Student: The target is mitochondrial 3-hydroxyisobutyryl-CoA hydrolase from Acrobeloides nanus.

Target sequence: MDSSYNLNSETCLISEVDNKRVIQLNRPNVMNAFDGHMIIKMQQCLESWNKDPNVDLVIIKGNHKAFCSGGDVLDLTGAAKKGDITRYKNFIKLMHSVKSFSKPYIALIDGLTMGGGCGLALNGPFVVATERTLLSMPETSIGFYPDSGSAHFFKGNFGLFLGLTGFRLKGADVFHAGLATHYASFI

Starting minibinder: MIKITYEEFAEILEEVAEGIPEEIKKAIYEAFKEVASLPGRDYYDIINESFELVAEHFGLDPDDDFNEDVLMIRYYTMKVIQIAKVRGELEAN

This is the structural model for those sequences.
């Protein structure tokens, strides 16, 4: 881990408001791409909060420019080239934890939402798009195509279609296509 | 300095997304070359400053969250630099 870059930064900001928990993805210089550390942190939070009687719901968000641009290629692909598939396995576990979370899990996909970032949102029951939402699964967004596992985490055949074609949906189209469950405007 | 050729860099960009206009690919490459040759830039400085140069080149506001071109250029710039670095094709940094 680069010592100067990571000494004072939190890549997942966790906050509490009464019985609500908020995960804010916080790597703005890479459009909130997630690395192995963020995967583990989110997994630990979801496991703990799923069983905590003081937690009623979870909100996951980014910033207005990006919700999540997918996996950090440097971190996730670098480990895989060395034969270390732990980060991939942890990502799959995280996607399962999102899908099976027993309480409301609300993804605020304000801004760019790409690849594995779609998995963090679309595997949950509540997805709020905005006029800034730009959602896509480019063919290479999941790192390297030999793991077609991303299709396991997206709803139905439409998720597979987005993954194979790289089609982009913007703003209200994400809601009208049935990928977002809600639409909010910040204009 | 940097060793990656435009042709190698453009191939990476086409892996990121098909059909990126040639003028966008060239602008990203030239911005990357310029920024990566400067001393004291870390990996994230290179990504962000390269994107800002590309935005300036096209007369785009880099903070325009509603402009699809701005968002996609930022995404392309980030991904190509990440992939080049992973593949060992980015040795100036």
């Amino acid at each position: 881990m680069d010592s100067s870059y990571n000494l004072n930064s939190e890549t997942c900001l966790i906050s509490e408001v009464d019985n609500k928990r908020v995960i804010q993805l916080n790597r703005p210089n890479v459009m909130n791409a997630f690395d192995g550390h963020m995967i583990i942190k989110m997994q630990q939070c979801l496991e703990s909060w799923n069983k905590d009687p003081n937690v009623d719901l979870v909100i996951i968000k980014g910033n207005h420019k990006a919700f999540c641009s997918g996996g950090d290629v440097l971190d996730l692909t670098g480990a895989a080239k060395k034969g270390d598939i732990t980060r991939y396995k942890n990502f799959i576990k995280l996607m399962h934890s999102v899908k099976s979370f027993s309480k409301p899990y609300i993804a605020l996909i304000d801004g760019l939402t790409m690849g594995g970032g779609c998995g963090l949102a679309l595997n949950g029951p509540f997805v709020v798009a905005t006029e800034r939402t730009l959602l896509s699964m480019p063919e290479t967004s999941i790192g390297f195509y030999p793991d077609s596992g991303s299709a396991h985490f997206f709803k139905g055949n439409f998720g597979l279609f987005l993954g194979l074609t790289g089609f982009r949906l913007k703003g209200a189209d994400v809601f009208h296509a049935g990928l977002a469950t809600h639409y909010a405007s910040f204009i | 300095m940097i060793k990656i050729t435009y042709e190698e860099f453009a191939e990476i960009l086409e892996e990121v997304a098909e059909g990126i206009p040639e003028e966008i690919k060239k602008a990203i490459y030239e911005a990357f070359k310029e920024v990566a040759s400067l001393p004291g830039r870390d990996y994230y400085d290179i990504i962000n400053e390269s994107f800002e140069l590309v935005a300036e080149h096209f007369g785009l506001d880099p903070d325009d969250d509603f402009n699809e071109d701005v968002l996609m250029i930022r995404y392309y710039t980030m991904k190509v630099i990440q992939i080049a670095k992973v593949r060992g094709e980015l040795e100036a940094n």

Tutor: Every structure here, and every verdict on whether binding rises, falls or holds, is computed rather than measured.

Student: The first variant is Y43->D + Y75->W, in binder helices 3 and 4. The start has no reliable pose, so neither tyrosine has known contacts. Is the pair tolerated without loss of predicted affinity?

Tutor: Yes, and predicted affinity improves greatly, making this the incumbent. D43 rests against target L74. W75 packs against target M31, S69, L112, M114 and P138, and hydrogen-bonds to the S69 backbone. Its large ring plausibly anchors the binder in this mostly nonpolar pocket, though the two edits share the credit.

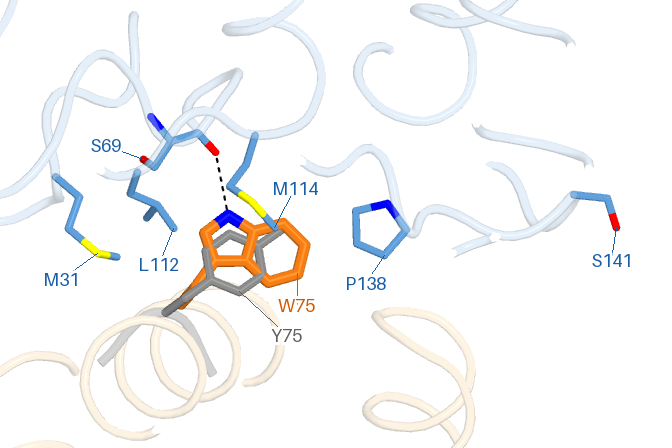
Y75->W near target M31, S69, L112, M114 and P138, with the old side chain gray, the new one orange and target residues blue. Throughout, dashed lines are the polar contacts of just the one model drawn; the description keeps to bonds found in a majority of the models.

Student: Q82, in binder helix 4, hydrogen-bonds to target D72 and the V73 backbone, and packs against V73 and L74. How does Q82->M affect modelled binding?

Tutor: It doesn't, really, so the incumbent stays. Methionine touches all three target residues without hydrogen bonds, perhaps an even trade of polar contact for nonpolar packing.

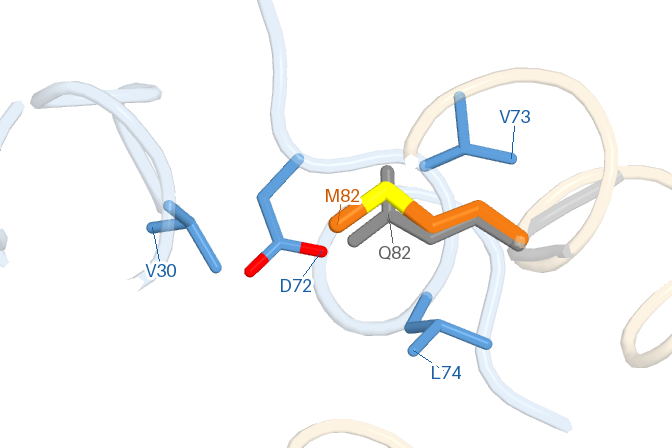
Q82->M beside target D72, V73 and L74.

Student: In helix 4, M72 lies against target M114, L134 and R168, and W75 occupies its pocket. Is M72->I + W75->F a predicted gain or loss?

Tutor: Seemingly a large loss. I72 reaches only target R168, while F75 gives up target M31 and the hydrogen bond to S69. Isoleucine is shorter, and phenylalanine lacks the ring NH, so either could be responsible.

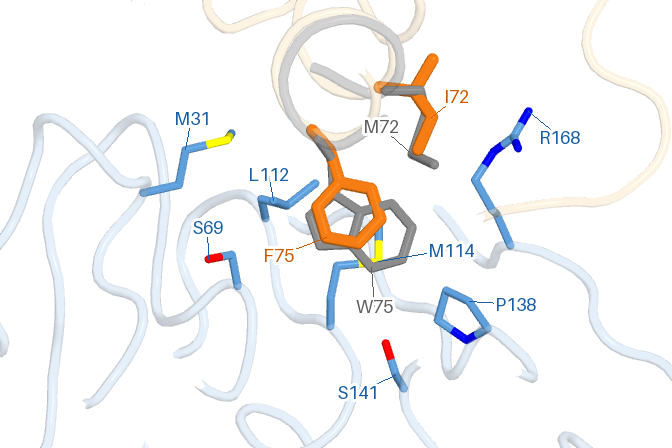
M72->I + W75->F among target M31, S69, L112, M114 and R168.

Student: Binder Y76, also in helix 4, hydrogen-bonds to target R168. Does Y76->W gain or lose predicted affinity?

Tutor: Neither, and it isn't kept. Tryptophan only grazes that arginine, which suggests the hydrogen bond is dispensable.

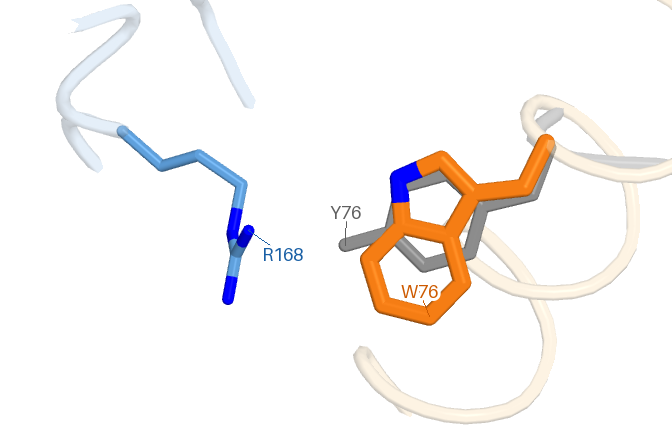
Y76->W beside target R168.

Student: In the same helix, L71 packs against target L134, and R87 just brushes target I142. Is L71->Y + R87->I modelled as stronger or weaker than the incumbent?

Tutor: Much weaker. Y71 leaves target L134 to pack against target K65 and hydrogen-bond to its backbone, while I87 makes no lasting contact. Tyrosine may be too bulky here, but the arginine's removal could matter too.

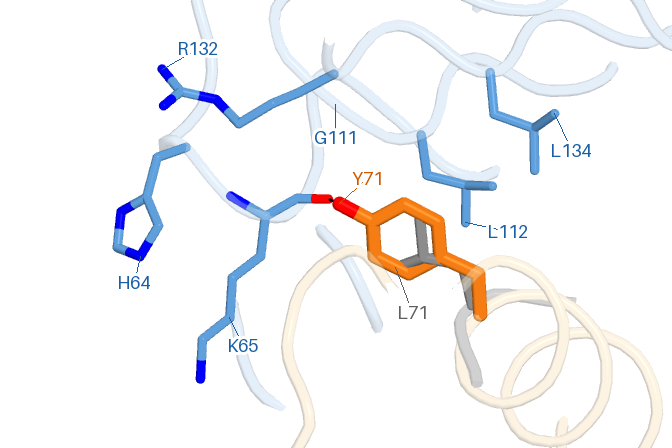
L71->Y near target K65, L112 and L134.

Student: Is Q82->L, replacing the glutamine that contacts target D72, V73 and L74, tolerated without loss of predicted affinity?

Tutor: No, predicted affinity drops sharply, and no reliable pose remains. Since methionine is tolerated, lost hydrogen bonds alone can't explain it. Leucine's branched shape may fit poorly.

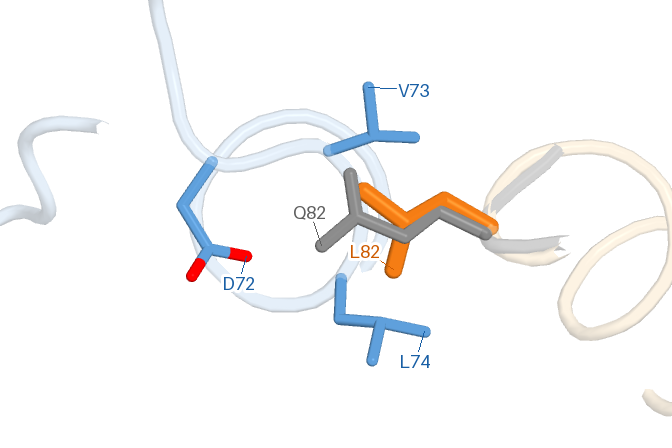
Q82->L beside target D72, V73 and L74, with the variant superimposed on the incumbent's pose.

Student: How does M72->A, trimming the side chain that meets target M114, L134 and R168, affect modelled binding?

Tutor: Very negatively, leaving no dependable pose. Alanine probably can't span that surface. This single edit shows that position 72 matters in the model, consistent with the isoleucine variant.

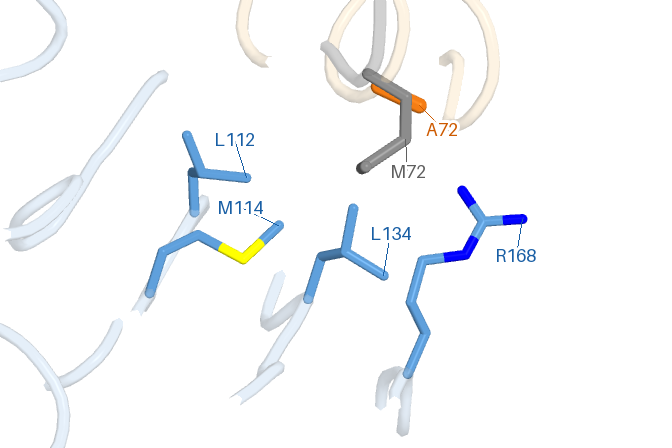
M72->A near target M114, L134 and R168.

Student: E68, in binder helix 4, packs against target L134 and forms a salt bridge with target R168. Is E68->K a predicted gain or loss?

Tutor: Seemingly a heavy loss. Lysine still touches target L134, meets K170 and hydrogen-bonds to the E131 backbone, but the salt bridge is gone. The target's R168 and K170 likely favor an acid opposite them.

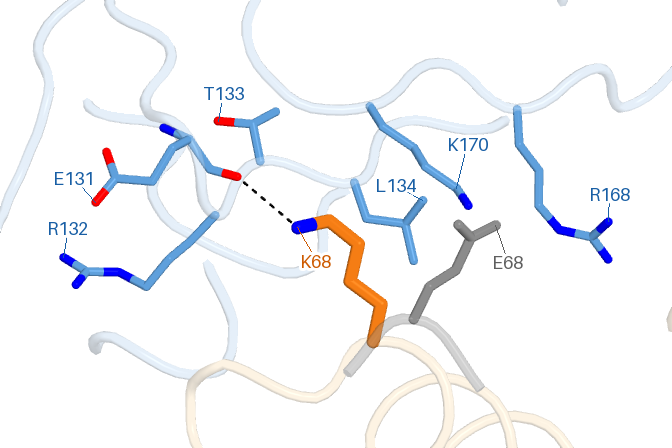
E68->K near target E131, L134, R168 and K170.

Student: Binder R74, in helix 4, lies against target M31 and close to target K65. Does R74->Q gain or lose predicted affinity?

Tutor: It gains, and becomes the incumbent. Glutamine keeps the contact with target M31 and hydrogen-bonds to target K65, which binder L71 now touches too. Replacing repulsion between two positive charges with a neutral hydrogen-bond partner is the likely benefit.

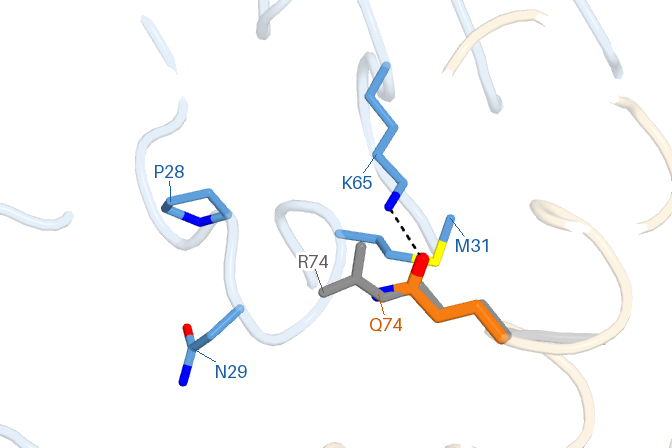
R74->Q near target M31 and K65.

Student: Binder L71 now sits against target M31, K65 and L134. Is L71->R modelled as stronger or weaker?

Tutor: Far weaker, with no trustworthy pose. Arginine would bring positive charge beside the target's lysine and into a partly nonpolar spot. Together with the tyrosine variant, this hints that a compact hydrophobic residue fits best.

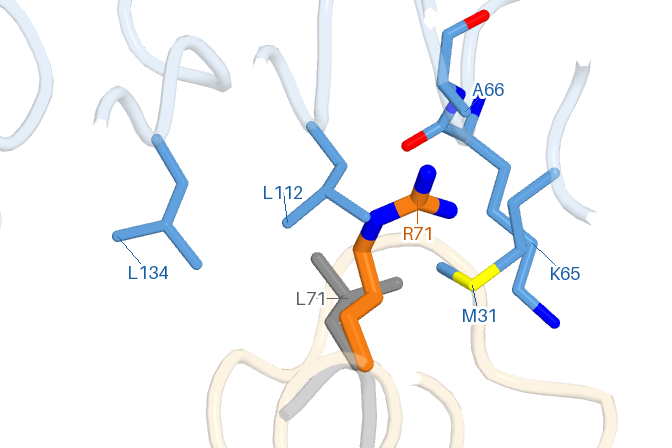
L71->R near target M31, K65 and L134, with the variant superimposed on the incumbent's pose.

Student: E15, in binder helix 1, grazes target T140. W75 contacts target S69, L112, M114 and P138. Is E15->H + W75->M tolerated without loss of predicted affinity?

Tutor: No, the predicted loss is large. H15 picks up target I142, but M75 holds only target L112 and M114, and binder E68 loses its salt bridge. An underfilled pocket is plausible, though neither edit is isolated.

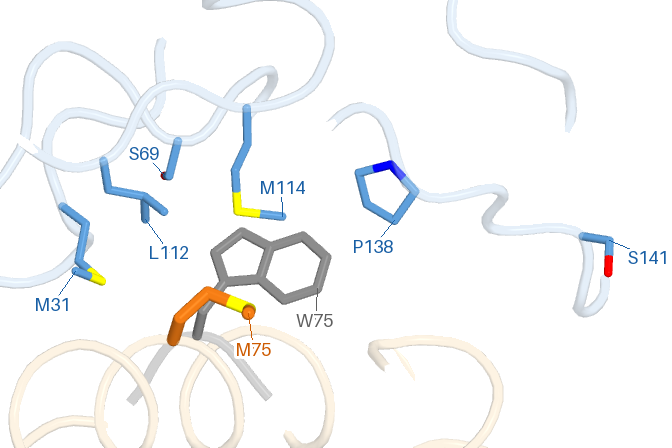
W75->M among target S69, L112, M114 and P138.

Student: D65, in a binder loop, hydrogen-bonds to target H64 and packs against it and target K65. How does D65->Q affect modelled binding?

Tutor: Very negatively, and the pose becomes uncertain. Glutamine can hydrogen-bond, but it is longer and uncharged, so aspartate's short reach or its charge beside the target's lysine may matter.

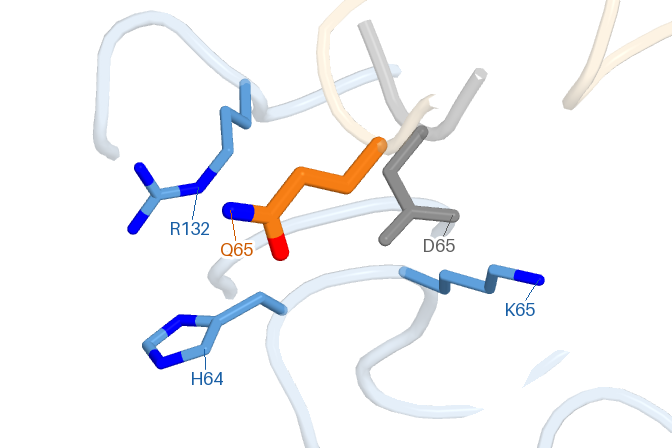
D65->Q beside target H64 and K65.

Student: Y44, in binder helix 3, packs against target V30 and L74 and hydrogen-bonds to target D72. Is Y44->H a predicted gain or loss?

Tutor: Seemingly a wash, so tyrosine stays. Histidine instead touches and hydrogen-bonds to target N29, which may offset the lost contacts.

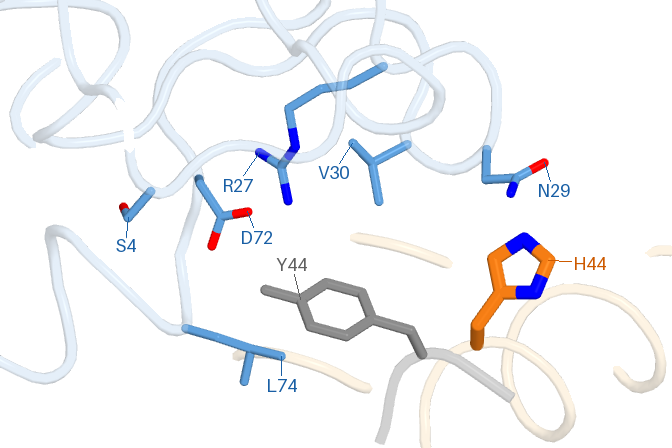
Y44->H near target N29, V30, D72 and L74.

Student: Does Q82->R, at the glutamine facing target D72, V73 and L74, gain or lose predicted affinity?

Tutor: It loses. Arginine forms a salt bridge with target D72 and packs against V30 and L74, but approaches the target's positive R27. Binder D43 and Y44 also lose target L74, and Y44 its hydrogen bond to D72. Repulsion and disturbed neighbors probably outweigh the bridge.

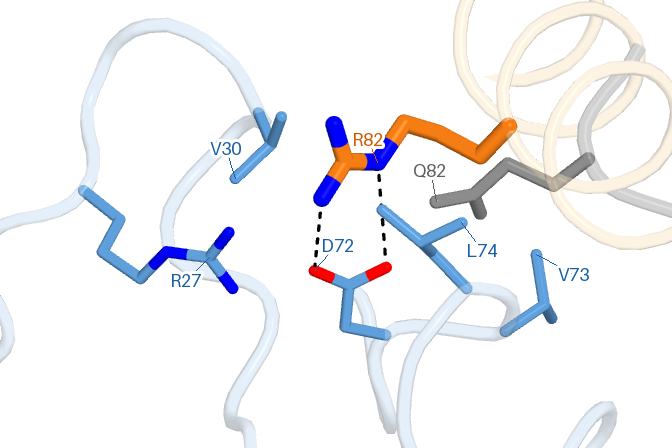
Q82->R near target R27, V30, D72 and L74.

Student: Is D65->K, at the loop aspartate touching target H64 and K65, modelled as stronger or weaker?

Tutor: Much weaker, without a credible pose. It would put lysine beside lysine, but neutral glutamine also fares badly, so losing the aspartate seems to be the common problem.

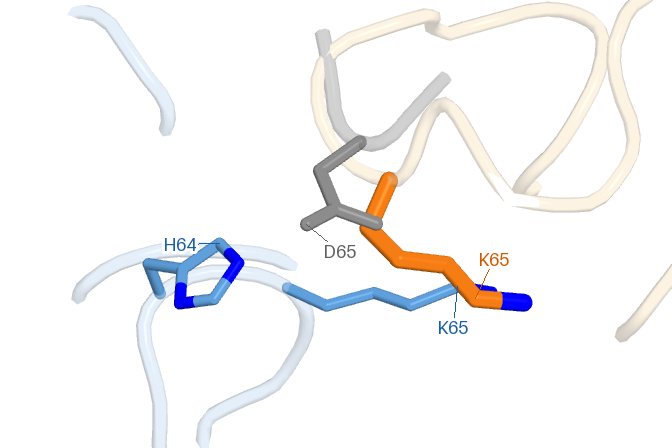
D65->K beside target H64 and K65, with the variant superimposed on the incumbent's pose.

Student: The incumbent carries Q74, and its Q82 still contacts target D72, V73 and L74. On this background, is Q82->M tolerated without loss of predicted affinity?

Tutor: Yes, and predicted affinity even improves, so it is kept. Methionine again packs against those three residues, and its flexible, unbranched chain may suit them. The same edit is neutral alongside binder R74, and the contacts don't explain the difference.

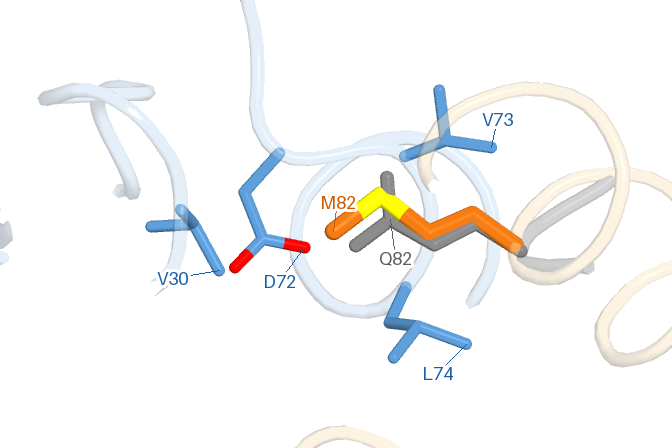
Q82->M beside target D72, V73 and L74.

Student: Which design is best overall?

Tutor: This incumbent, Y43->D + R74->Q + Y75->W + Q82->M. It has a confidently modelled interface and is predicted to bind far better than the start.

Final sequence: MIKITYEEFAEILEEVAEGIPEEIKKAIYEAFKEVASLPGRDDYDIINESFELVAEHFGLDPDDDFNEDVLMIQWYTMKVIMIAKVRGELEAN

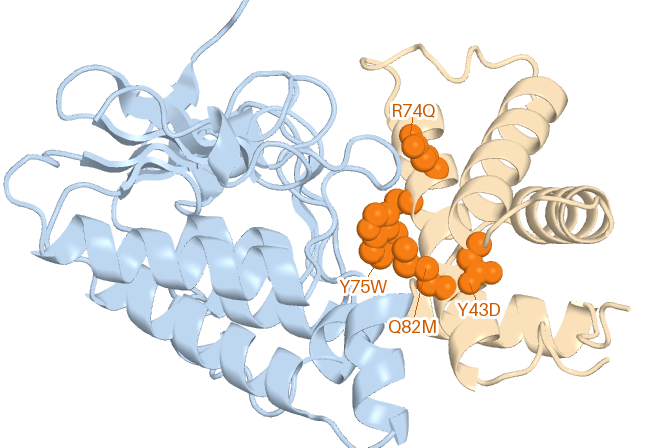
The final complex, with the target pale blue, the binder pale orange and side chains that differ from the start as orange spheres.

Student: What does this target want from a binder?

Tutor: The predictions favor an interface carried mainly by helix 4. They favor tryptophan at 75, filling the target pocket of S69, L112, M114 and P138, although that position only ever changes alongside another. Nearby, they prefer a long methionine at 72 against target L134 and R168, leucine at 71, and methionine at 82 against target D72, V73 and L74.

Opposite the target's basic residues, they favor acidic or neutral partners: aspartate at 65 by H64 and K65, glutamate at 68 by R168 and K170, and glutamine at 74 by K65. Binder positions 44 and 76 each tolerate another aromatic residue, and the separate contribution of D43 is unknown.

The predictions argue against positive charge at binder positions 65, 68, 71, 74 and 82, glutamine at 65, leucine at 82, and shorter side chains at 72 and probably 75.